The target was a plasmid stabilization protein from Pseudomonadota.

Target sequence: MTRARFTREARAEFLAQTAYYETLRKGLGARFRAEIEQAAQLAATFPLHGRPGPASTRSRLVADFPFKLVYAQADFGILIHAVAGDHQLPEYWLGRVRRNGT

Starting antibody Fv, numbered sequentially along each chain: VH: QVQLVQSGAEVKKPGSSVKVSCKASGYTFTSFAYSWVRQAPGQGLEWMGRIIPRFDITNYAQKFQGRVTITADKSTSTAYMELSSLRSEDTAVYYCARAIPRGPGYWIPDYWGQGTTVTVSS VL: QSVLTQPPSASGTPGQRVTISCSGSSSIFGDLEINWYQQLPGTAPKLLIYDNNFRRRGVPDRFSGSKSGTSASLAISGLQSEDEADYYCAAGIISEHIDVFGGGIKLTVL

Modelled complex:
């Protein structure tokens, strides 16, 4: 079974965004977490369904939130490099992909 | 293809209200937040507030709390800003800007409407 | 009193490098991610730099951003006459759920 793993940077983004949404409305952070986890599972299961991007990455939209997972394939499944706003400028995460090896 | 088109210029009397519209096209409206920023003649940019239409969540600058109301209509992809109890100091160009959800609390206005001039005079 | 402070004006001559500054209190500035906007006369602001130092697509590489301590800088190398504009720094204040702009700086190209 393929796995989704988050880089340290992507995990930090995930946790911080979850906490922020919870400050806006009780339970919104929990909804965000659930949708991120489902998007990660779908991306691991169907890695080629993601939209191609720079540096051999792909992206998958997070349902009901204006975010996407930016990932690359790895031996264990997929490595998620960013939890990025849907229309986020790609320049901010490209360096991570190069540093983290895919 | 991305467009934010604002309603036309308005001339208002002190004590009245103004409601400015900002129609979005060329992209998914609910993927962004919408900020309202004004600029009085010869002055700098002043952030007024933001709406996140997907969740109907608003935040306002303290200076405008109680006088500004920001709303959105998802069915028409339109954001609105209404400012009440107008004074001569409210004479300004009012901009809407879509904002990218960058990270926790970070919203990056990346595309701006053309601005709406509101003049408040007796 | 603004959270972000900018000098009111700066000037340079074509071909020079100029640096435009933005500062804030030591208590909060380190946590801010600074964006930079250019506003040409009579037009809406345009995003140049986001998250301190990332250049938006289509912005010439002679524009660069940096942040250190309680100060952030926008540098413009190879100054051109069309760079004459107002420049604003901006940031989000997470705990307050608001955004702020600096007062802006008018750049004159002599």
């Amino acid at each position: 079974m393929t796995r989704a793993r988050f880089t340290r940077e992507a995990r930090a983004e995930f946790l911080a965004q979850t906490a922020y949404y919870e400050t806006l409305r009780k339970g919104l952070g929990a909804r965000f977490r659930a949708e991120i986890e489902q998007a990660a599972q779908l991306a691991a299961t169907f890695p080629l369904h993601g939209r191609p991007g720079p540096a051999s990455t792909r992206s998958r939209l997070v349902a009901d939130f204006p975010f996407k997972l930016v990932y690359a394939q790895a031996d264990f499944g997929i490595l998620i490099h960013a939890v990025a706003g849907d229309h986020q400028l790609p320049e901010y995460w490209l360096g991570r992909v190069r540093r983290n090896g895919t | 293809q991305v467009q934010l088109v604002q309603s036309g210029a308005e001339v208002k009397k002190p004590g009245s209200s103004v409601k400015v519209s900002c129609k979005a096209s060329g992209y998914t409206f609910t993927s962004f937040a919408y900020s309202w920023v004004r600029q009085a003649p010869g002055q700098g940019l002043e952030w007024m507030g933001r709406i996140i239409p997907r969740f109907d969540i608003t935040n306002y600058a303290q200076k405008f709390q109680g006088r500004v109301t920001i709303t959105a209509d998802k069915s028409t992809s339109t954001a609105y800003m209404e400012l009440s109890s107008l004074r001569s100091e409210d004479t300004a160009v009012y901009y809407c800007a879509r904002a990218i959800p960058r990270g926790p609390g970070y919203w990056i206005p990346d595309y701006w409407g053309q601005g709406t001039t509101v003049t408040v005079s007796s | 009193q603004s959270v972000l402070t900018q000098p009111p004006s700066a000037s340079g001559t074509p071909g020079q490098r100029v640096t435009i500054s933005c500062s804030g209190s030591s208590s909060i500035f380190g946590d801010l991610e600074i964006n930079w906007y250019q506003q040409l006369p009579g037009t809406a602001p345009k995003l140049l730099i986001y998250d301190n130092n990332f250049r938006r697509r289509g912005v010439p590489d002679r524009f660069s951003g940096s942040k250190s301590g309680t100060s952030a800088s926008l540098a413009i190398s190879g100054l051109q006459s069309e760079d004459e504009a107002d420049y604003y720094c901006a940031a989000g204040i997470i705990s307050e759920h608001i955004d702020v702009f600096g007062g802006g700086i008018k750049l004159t190209v002599l």

All structures and outcomes here were computed rather than measured, so every effect on binding is a prediction.

## Candidate 1

The variant with light-chain Tyr50 to Arg and His97 to Tyr was predicted to bind far less tightly than the starting sequence. Tyr50 had rested against target Leu89, and His97 against target Thr23. A charged arginine may suit leucine poorly, but the variant had no reliable pose to confirm this. The start remained the parent sequence, the best design so far.

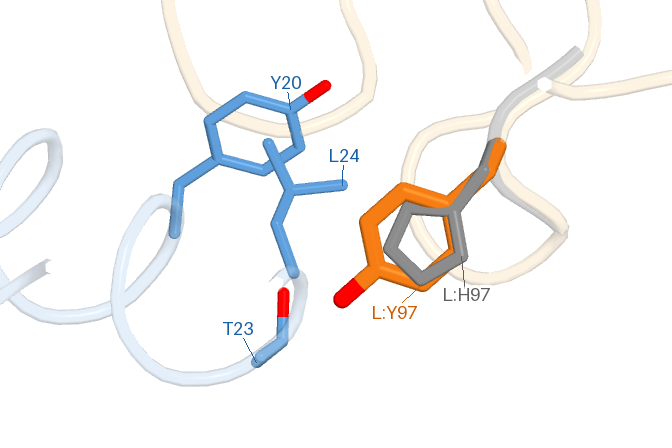
Light-chain His97 to Tyr, overlaid on the earlier pose near target Tyr20, Thr23 and Leu24, with the old side chain gray, the new orange and the target blue. Dashes in these pictures mark polar contacts in a single prediction; the text counts only contacts that most of the models share.

## Candidate 2

With heavy-chain Ser31 to Tyr, Phe55 to Trp and Asp56 to Gln introduced, the predicted verdict was severe impairment. Ser31 and Asp56 had only grazed the target, whereas Phe55 had nestled among its Tyr21, Leu28 and Phe65. Tryptophan may have overfilled that hydrophobic patch, though the variant could not be placed confidently.

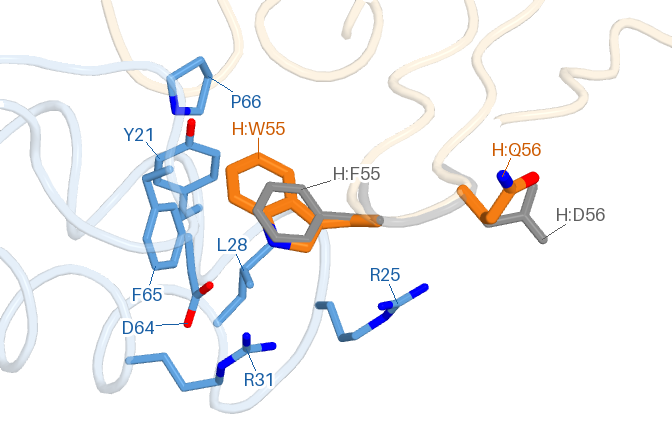
Heavy-chain Phe55 to Trp and Asp56 to Gln, overlaid on the earlier pose near target Tyr21, Arg25, Leu28 and Phe65.

## Candidate 3

Heavy-chain Pro104 to Ser and light-chain Arg56 to Pro were assessed together. The predicted verdict was a large loss. Pro104 had lain against target Ala16 and Tyr20, and Arg56 against target Leu89. No dependable pose emerged. Proline restricts the backbone, so either swap could have reshaped a loop.

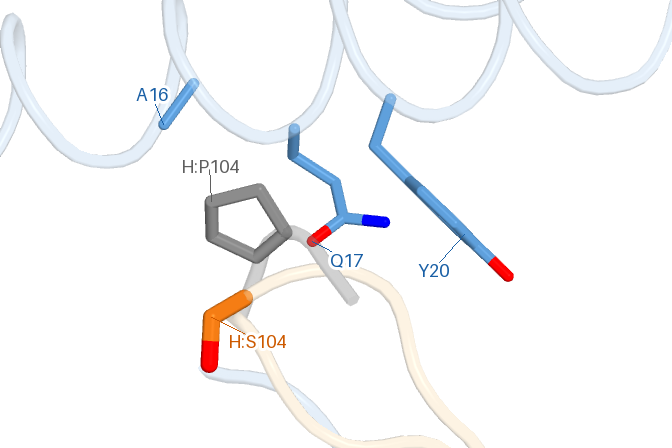
Heavy-chain Pro104 to Ser beside target Ala16, Gln17 and Tyr20.

## Candidate 4

The variant with heavy-chain Phe55 to Tyr, Ile57 to Asp and Pro104 to Ile was expected to bind far more weakly than the parent sequence. Ile57 had packed against target Leu24 and Arg25. Aspartate might pair with arginine but would cover leucine poorly, and Tyr55 added a hydroxyl at a hydrophobic site. With the new pose uncertain, both explanations stayed tentative.

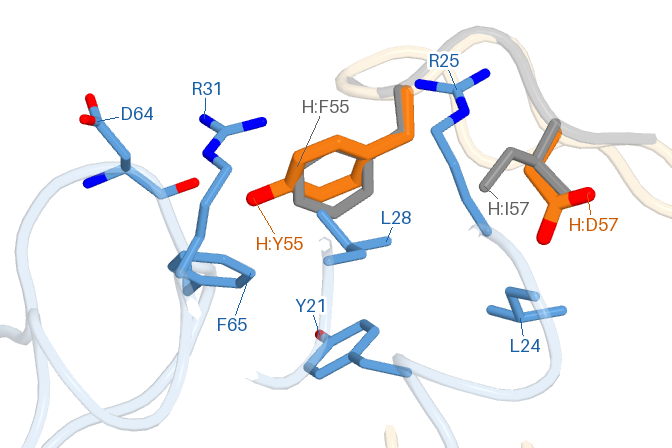
Heavy-chain Phe55 to Tyr and Ile57 to Asp, overlaid on the earlier pose near target Tyr21, Leu24, Arg25 and Leu28.

## Candidate 5

Introducing heavy-chain Ile52 to Met and Arg54 to His was predicted to impair binding. Ile52 had just brushed target Leu24, while Arg54 had leaned on target Asp64. The new contacts were unclear, but the shorter, mostly neutral histidine probably complemented that acid less well.

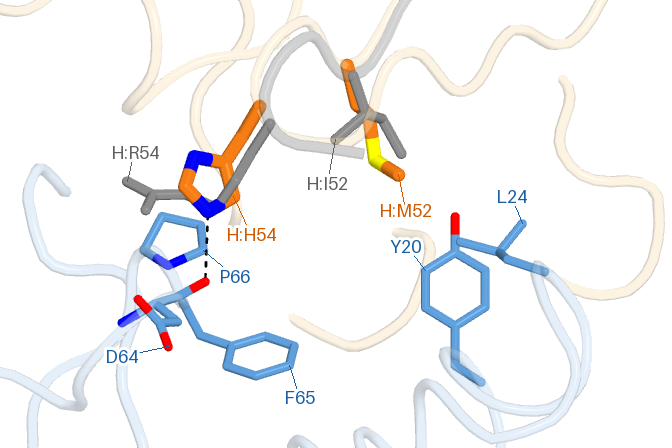
Heavy-chain Arg54 to His and Ile52 to Met near target Leu24, Asp64 and Phe65.

## Candidate 6

Heavy-chain Pro104 to Asn and light-chain Glu33 to Tyr were assessed. The predicted verdict was a gain. Asn104 kept proline's contact with target Ala16, gave up target Tyr20 and made a backbone hydrogen bond to target Gln17, perhaps helped by a freer loop. Light-chain position 33 had no lasting contact before or after, although an indirect contribution remained possible. Both swaps entered the parent sequence.

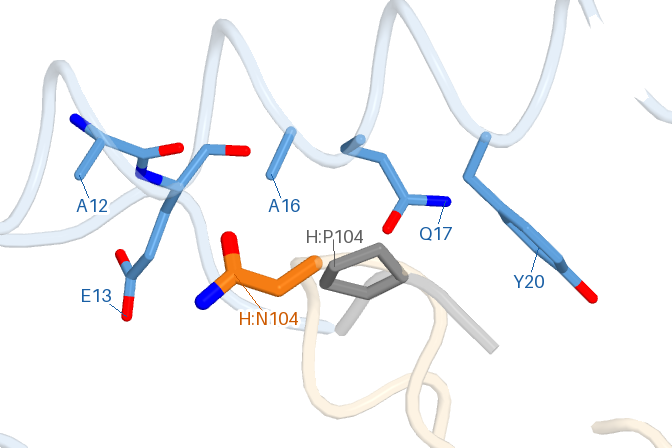
Heavy-chain Pro104 to Asn beside target Ala16, Gln17 and Tyr20.

## Candidate 7

The variant with heavy-chain Arg54 to Tyr and light-chain Arg56 to Tyr was predicted to bind much less tightly than the new parent sequence. Light-chain Arg56 had no stable contact by then, so suspicion fell on removing the positive charge beside target Asp64. There was no trustworthy pose to check.

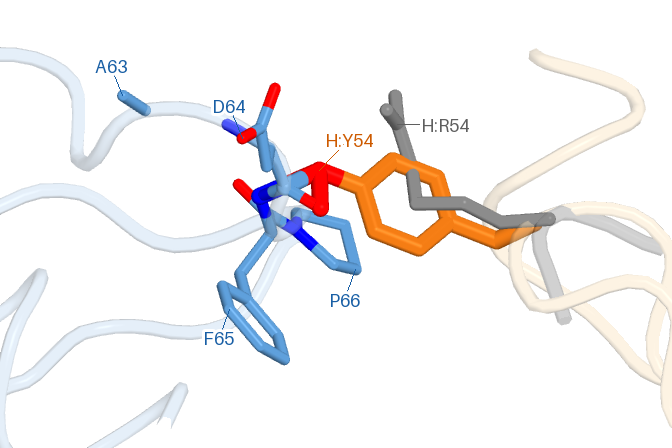
Heavy-chain Arg54 to Tyr near target Asp64, Phe65 and Pro66.

## Candidate 8

With heavy-chain Ile57 to Val and Gly105 to Tyr, plus light-chain Arg57 to Asn, the forecast was severe impairment. Valine offered less surface for target Leu24 and Arg25, and tyrosine may have crowded the spot where glycine had skimmed target Gln17 and Tyr20. Light-chain Arg57 had lacked a steady partner, and the variant's placement was unresolved.

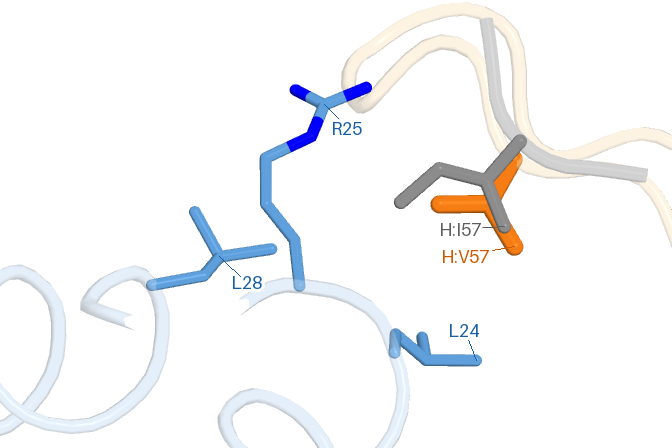
Heavy-chain Ile57 to Val, overlaid on the earlier pose near target Leu24, Arg25 and Leu28.

## Candidate 9

Heavy-chain Arg102 to Leu and Trp107 to Glu were assessed with light-chain Ile94 to Val. The computed verdict was a gain. Leu102 settled against target Gln88, which arginine had hardly reached. Glu107 preserved tryptophan's hydrogen bond to target Tyr20 and also packed against it. Val94 met the same tyrosine, whereas Ile94 had made no consistent contact.

Elsewhere, heavy-chain Arg50 and Ser31 gained hydrogen bonds to target Tyr20 and Asp86, respectively, while heavy-chain Asn104 released target Ala16 and Gln17. Fuller enclosure of Tyr20 plausibly helped, since its ring offers packing surface and its hydroxyl takes polar partners. No single swap could be credited, and all three were carried forward.

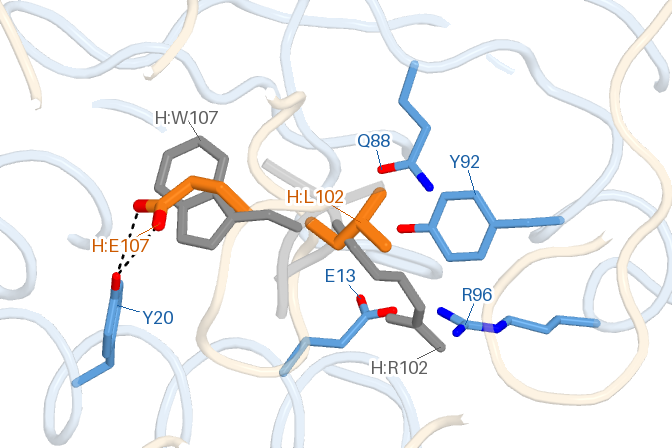
Heavy-chain Arg102 to Leu and Trp107 to Glu with target Tyr20, Gln88, Tyr92 and Arg96.

## Candidate 10

The variant with heavy-chain Leu102 to Thr and Gly105 to Arg was expected to bind less tightly than the parent sequence. Thr102 still touched target Gln88. Arg105 traded glycine's backbone hydrogen bond to target Gln17 for packing against target Ala16 and Tyr20. Heavy-chain Glu107 lost its hold on Tyr20, suggesting that arginine displaced a better partner.

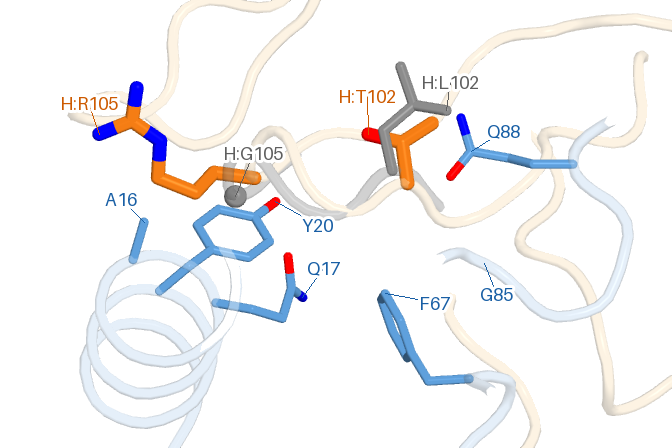
Heavy-chain Gly105 to Arg and Leu102 to Thr near target Ala16, Gln17, Tyr20 and Gln88.

## Candidate 11

Introducing heavy-chain Arg54 to Asn and Ile57 to Asn was predicted to impair binding greatly. Arg54 had lain across target Asp64 and Phe65, and Ile57 across target Leu24 and Arg25. No convincing pose resulted, but short, polar asparagine probably replaced neither arginine's reach and charge nor isoleucine's nonpolar surface.

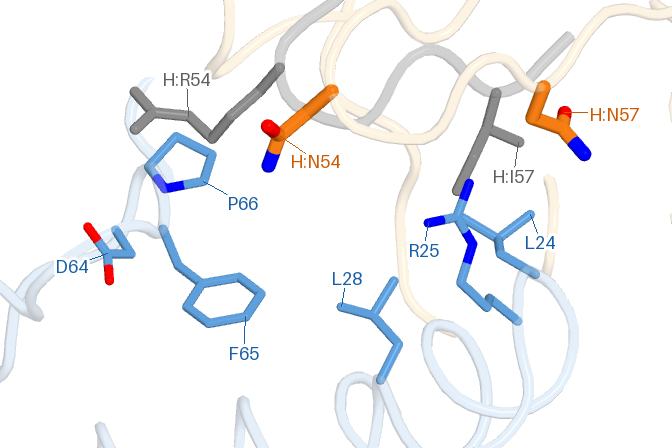
Heavy-chain Ile57 to Asn and Arg54 to Asn near target Leu24, Arg25, Asp64 and Phe65.

## Candidate 12

Heavy-chain Arg54 to Gln and Pro101 to Ile were assessed. The predicted verdict was a large loss. Gln54 hydrogen-bonded to the backbone of target Asp64 in place of arginine's packing. Ile101 met target Tyr20, leaving proline's site on target Pro66 and Phe67. The antibody shifted and heavy-chain Ile100 and Leu102 left target Gln88, so one or both original residues may have set its orientation.

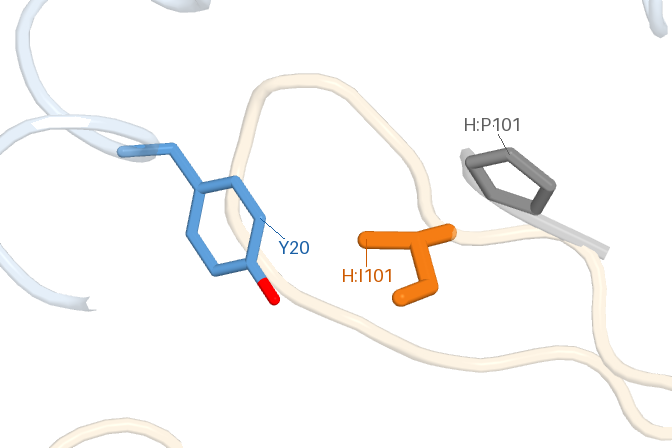
Heavy-chain Pro101 to Ile beside target Tyr20, with the old binder overlaid on the new pose.

## Candidate 13

The variant with heavy-chain Arg54 to Ser and Asp56 to Glu was predicted to bind more weakly than the parent sequence. Serine lost arginine's contacts with target Asp64 and Phe65, while position 56 still only grazed target Arg25. Neighboring heavy-chain Phe55 also parted from target Tyr21. Shortening position 54 seemed the likelier cause.

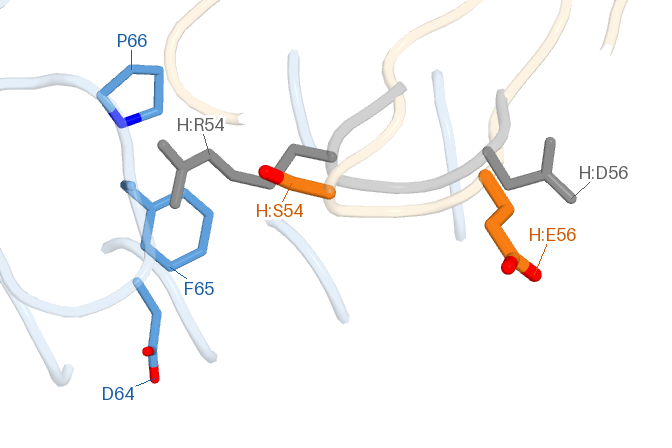
Heavy-chain Arg54 to Ser and Asp56 to Glu with target Asp64, Phe65 and Pro66.

## Candidate 14

With heavy-chain Phe32 to Leu, Leu102 to Asp and Gly105 to Tyr introduced, the forecast was severe impairment. Leu32 stayed on target His87, but Asp102 left target Gln88, and Tyr105 lost the backbone bond to target Gln17 without finding another partner. The pose moved, perhaps because the loop could not accommodate the added charge or bulk.

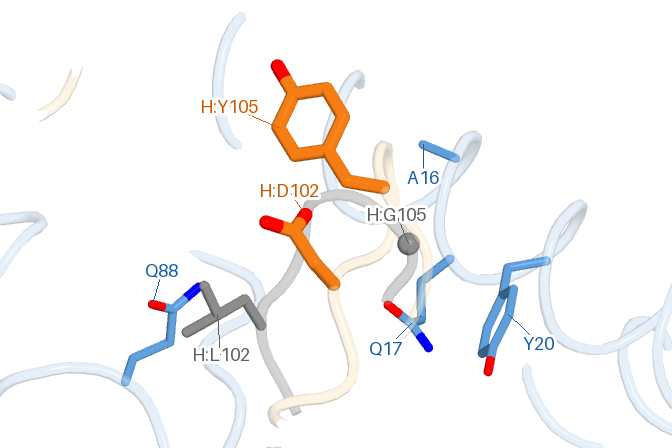
Heavy-chain Leu102 to Asp and Gly105 to Tyr near target Gln17, Tyr20 and Gln88.

## Candidate 15

Heavy-chain Phe55 to Tyr and Asp56 to Tyr were assessed. The computed verdict was a large loss, with no reliable pose. Burying a hydroxyl among target Tyr21, Leu28 and Phe65 could have been costly. Alternatively, Asp56 may have usefully attracted target Arg25 despite scarcely touching it.

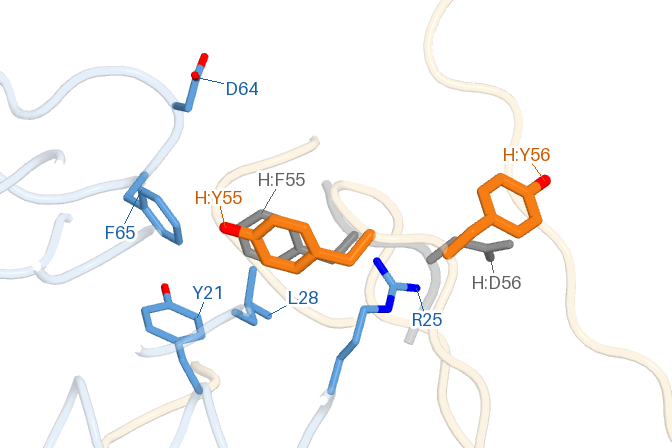
Heavy-chain Phe55 to Tyr and Asp56 to Tyr near target Tyr21, Arg25, Leu28 and Phe65.

## Candidate 16

The variant with heavy-chain Glu107 to Trp and light-chain Phe54 to Lys was expected to bind far less tightly than the parent sequence. Glu107 had engaged target Tyr20, and Phe54 had rested on target Tyr92. The new contacts were uncertain. Earlier designs had accommodated Trp107, which hinted that losing the aromatic pairing mattered, though the reversal was not tested alone.

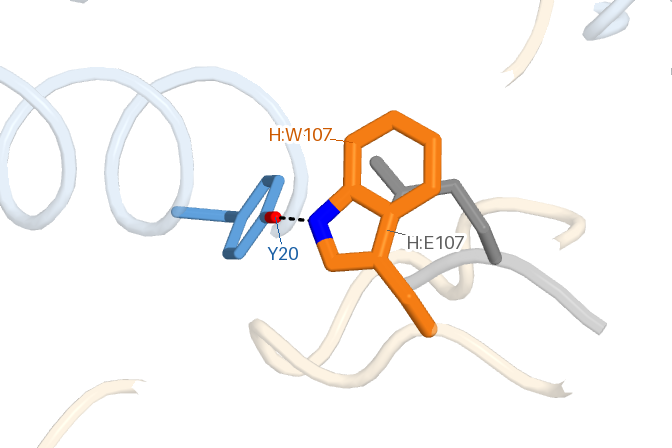
Heavy-chain Glu107 to Trp beside target Tyr20.

## The final design

Candidate 9 was best overall, predicted to bind far better than the start, with moderate confidence in its modeled interface. It carried heavy-chain Arg102 to Leu, Pro104 to Asn and Trp107 to Glu, plus light-chain Glu33 to Tyr and Ile94 to Val.

Final sequence: VH: QVQLVQSGAEVKKPGSSVKVSCKASGYTFTSFAYSWVRQAPGQGLEWMGRIIPRFDITNYAQKFQGRVTITADKSTSTAYMELSSLRSEDTAVYYCARAIPLGNGYEIPDYWGQGTTVTVSS VL: QSVLTQPPSASGTPGQRVTISCSGSSSIFGDLYINWYQQLPGTAPKLLIYDNNFRRRGVPDRFSGSKSGTSASLAISGLQSEDEADYYCAAGIVSEHIDVFGGGIKLTVL

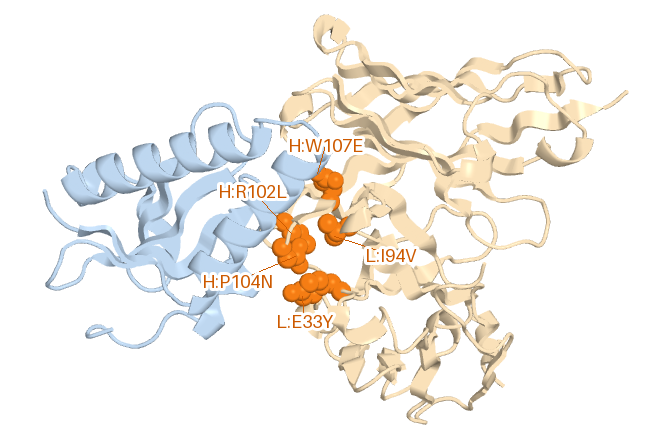
The final complex, with the target pale blue, the binder pale orange and side chains changed from the start as orange spheres.

## What the target wanted

Swaps always came in groups, so individual preferences were inferred. In the second heavy-chain binding loop, the predictions favored long, positive Arg54 against target Asp64 and Phe65, nonpolar Phe55 among target Tyr21, Leu28 and Phe65, and branched Ile57 on target Leu24 and Arg25. In the third, they favored rigid Pro101 on target Pro66 and Phe67, aliphatic Leu102 on target Gln88, and small Gly105 by target Gln17.

Target Tyr20 appeared best served by hydrogen bonds from heavy-chain Arg50 and Glu107, with compact light-chain Val94 alongside. Aromatic light-chain Tyr50 and Phe54 covered target Tyr92.

The predictions disfavored candidates that replaced heavy-chain Arg54 or Pro101, enlarged heavy-chain Phe55 or Gly105, shortened heavy-chain Ile57, put small polar residues at heavy-chain position 102, or exchanged those light-chain aromatics for positive charges.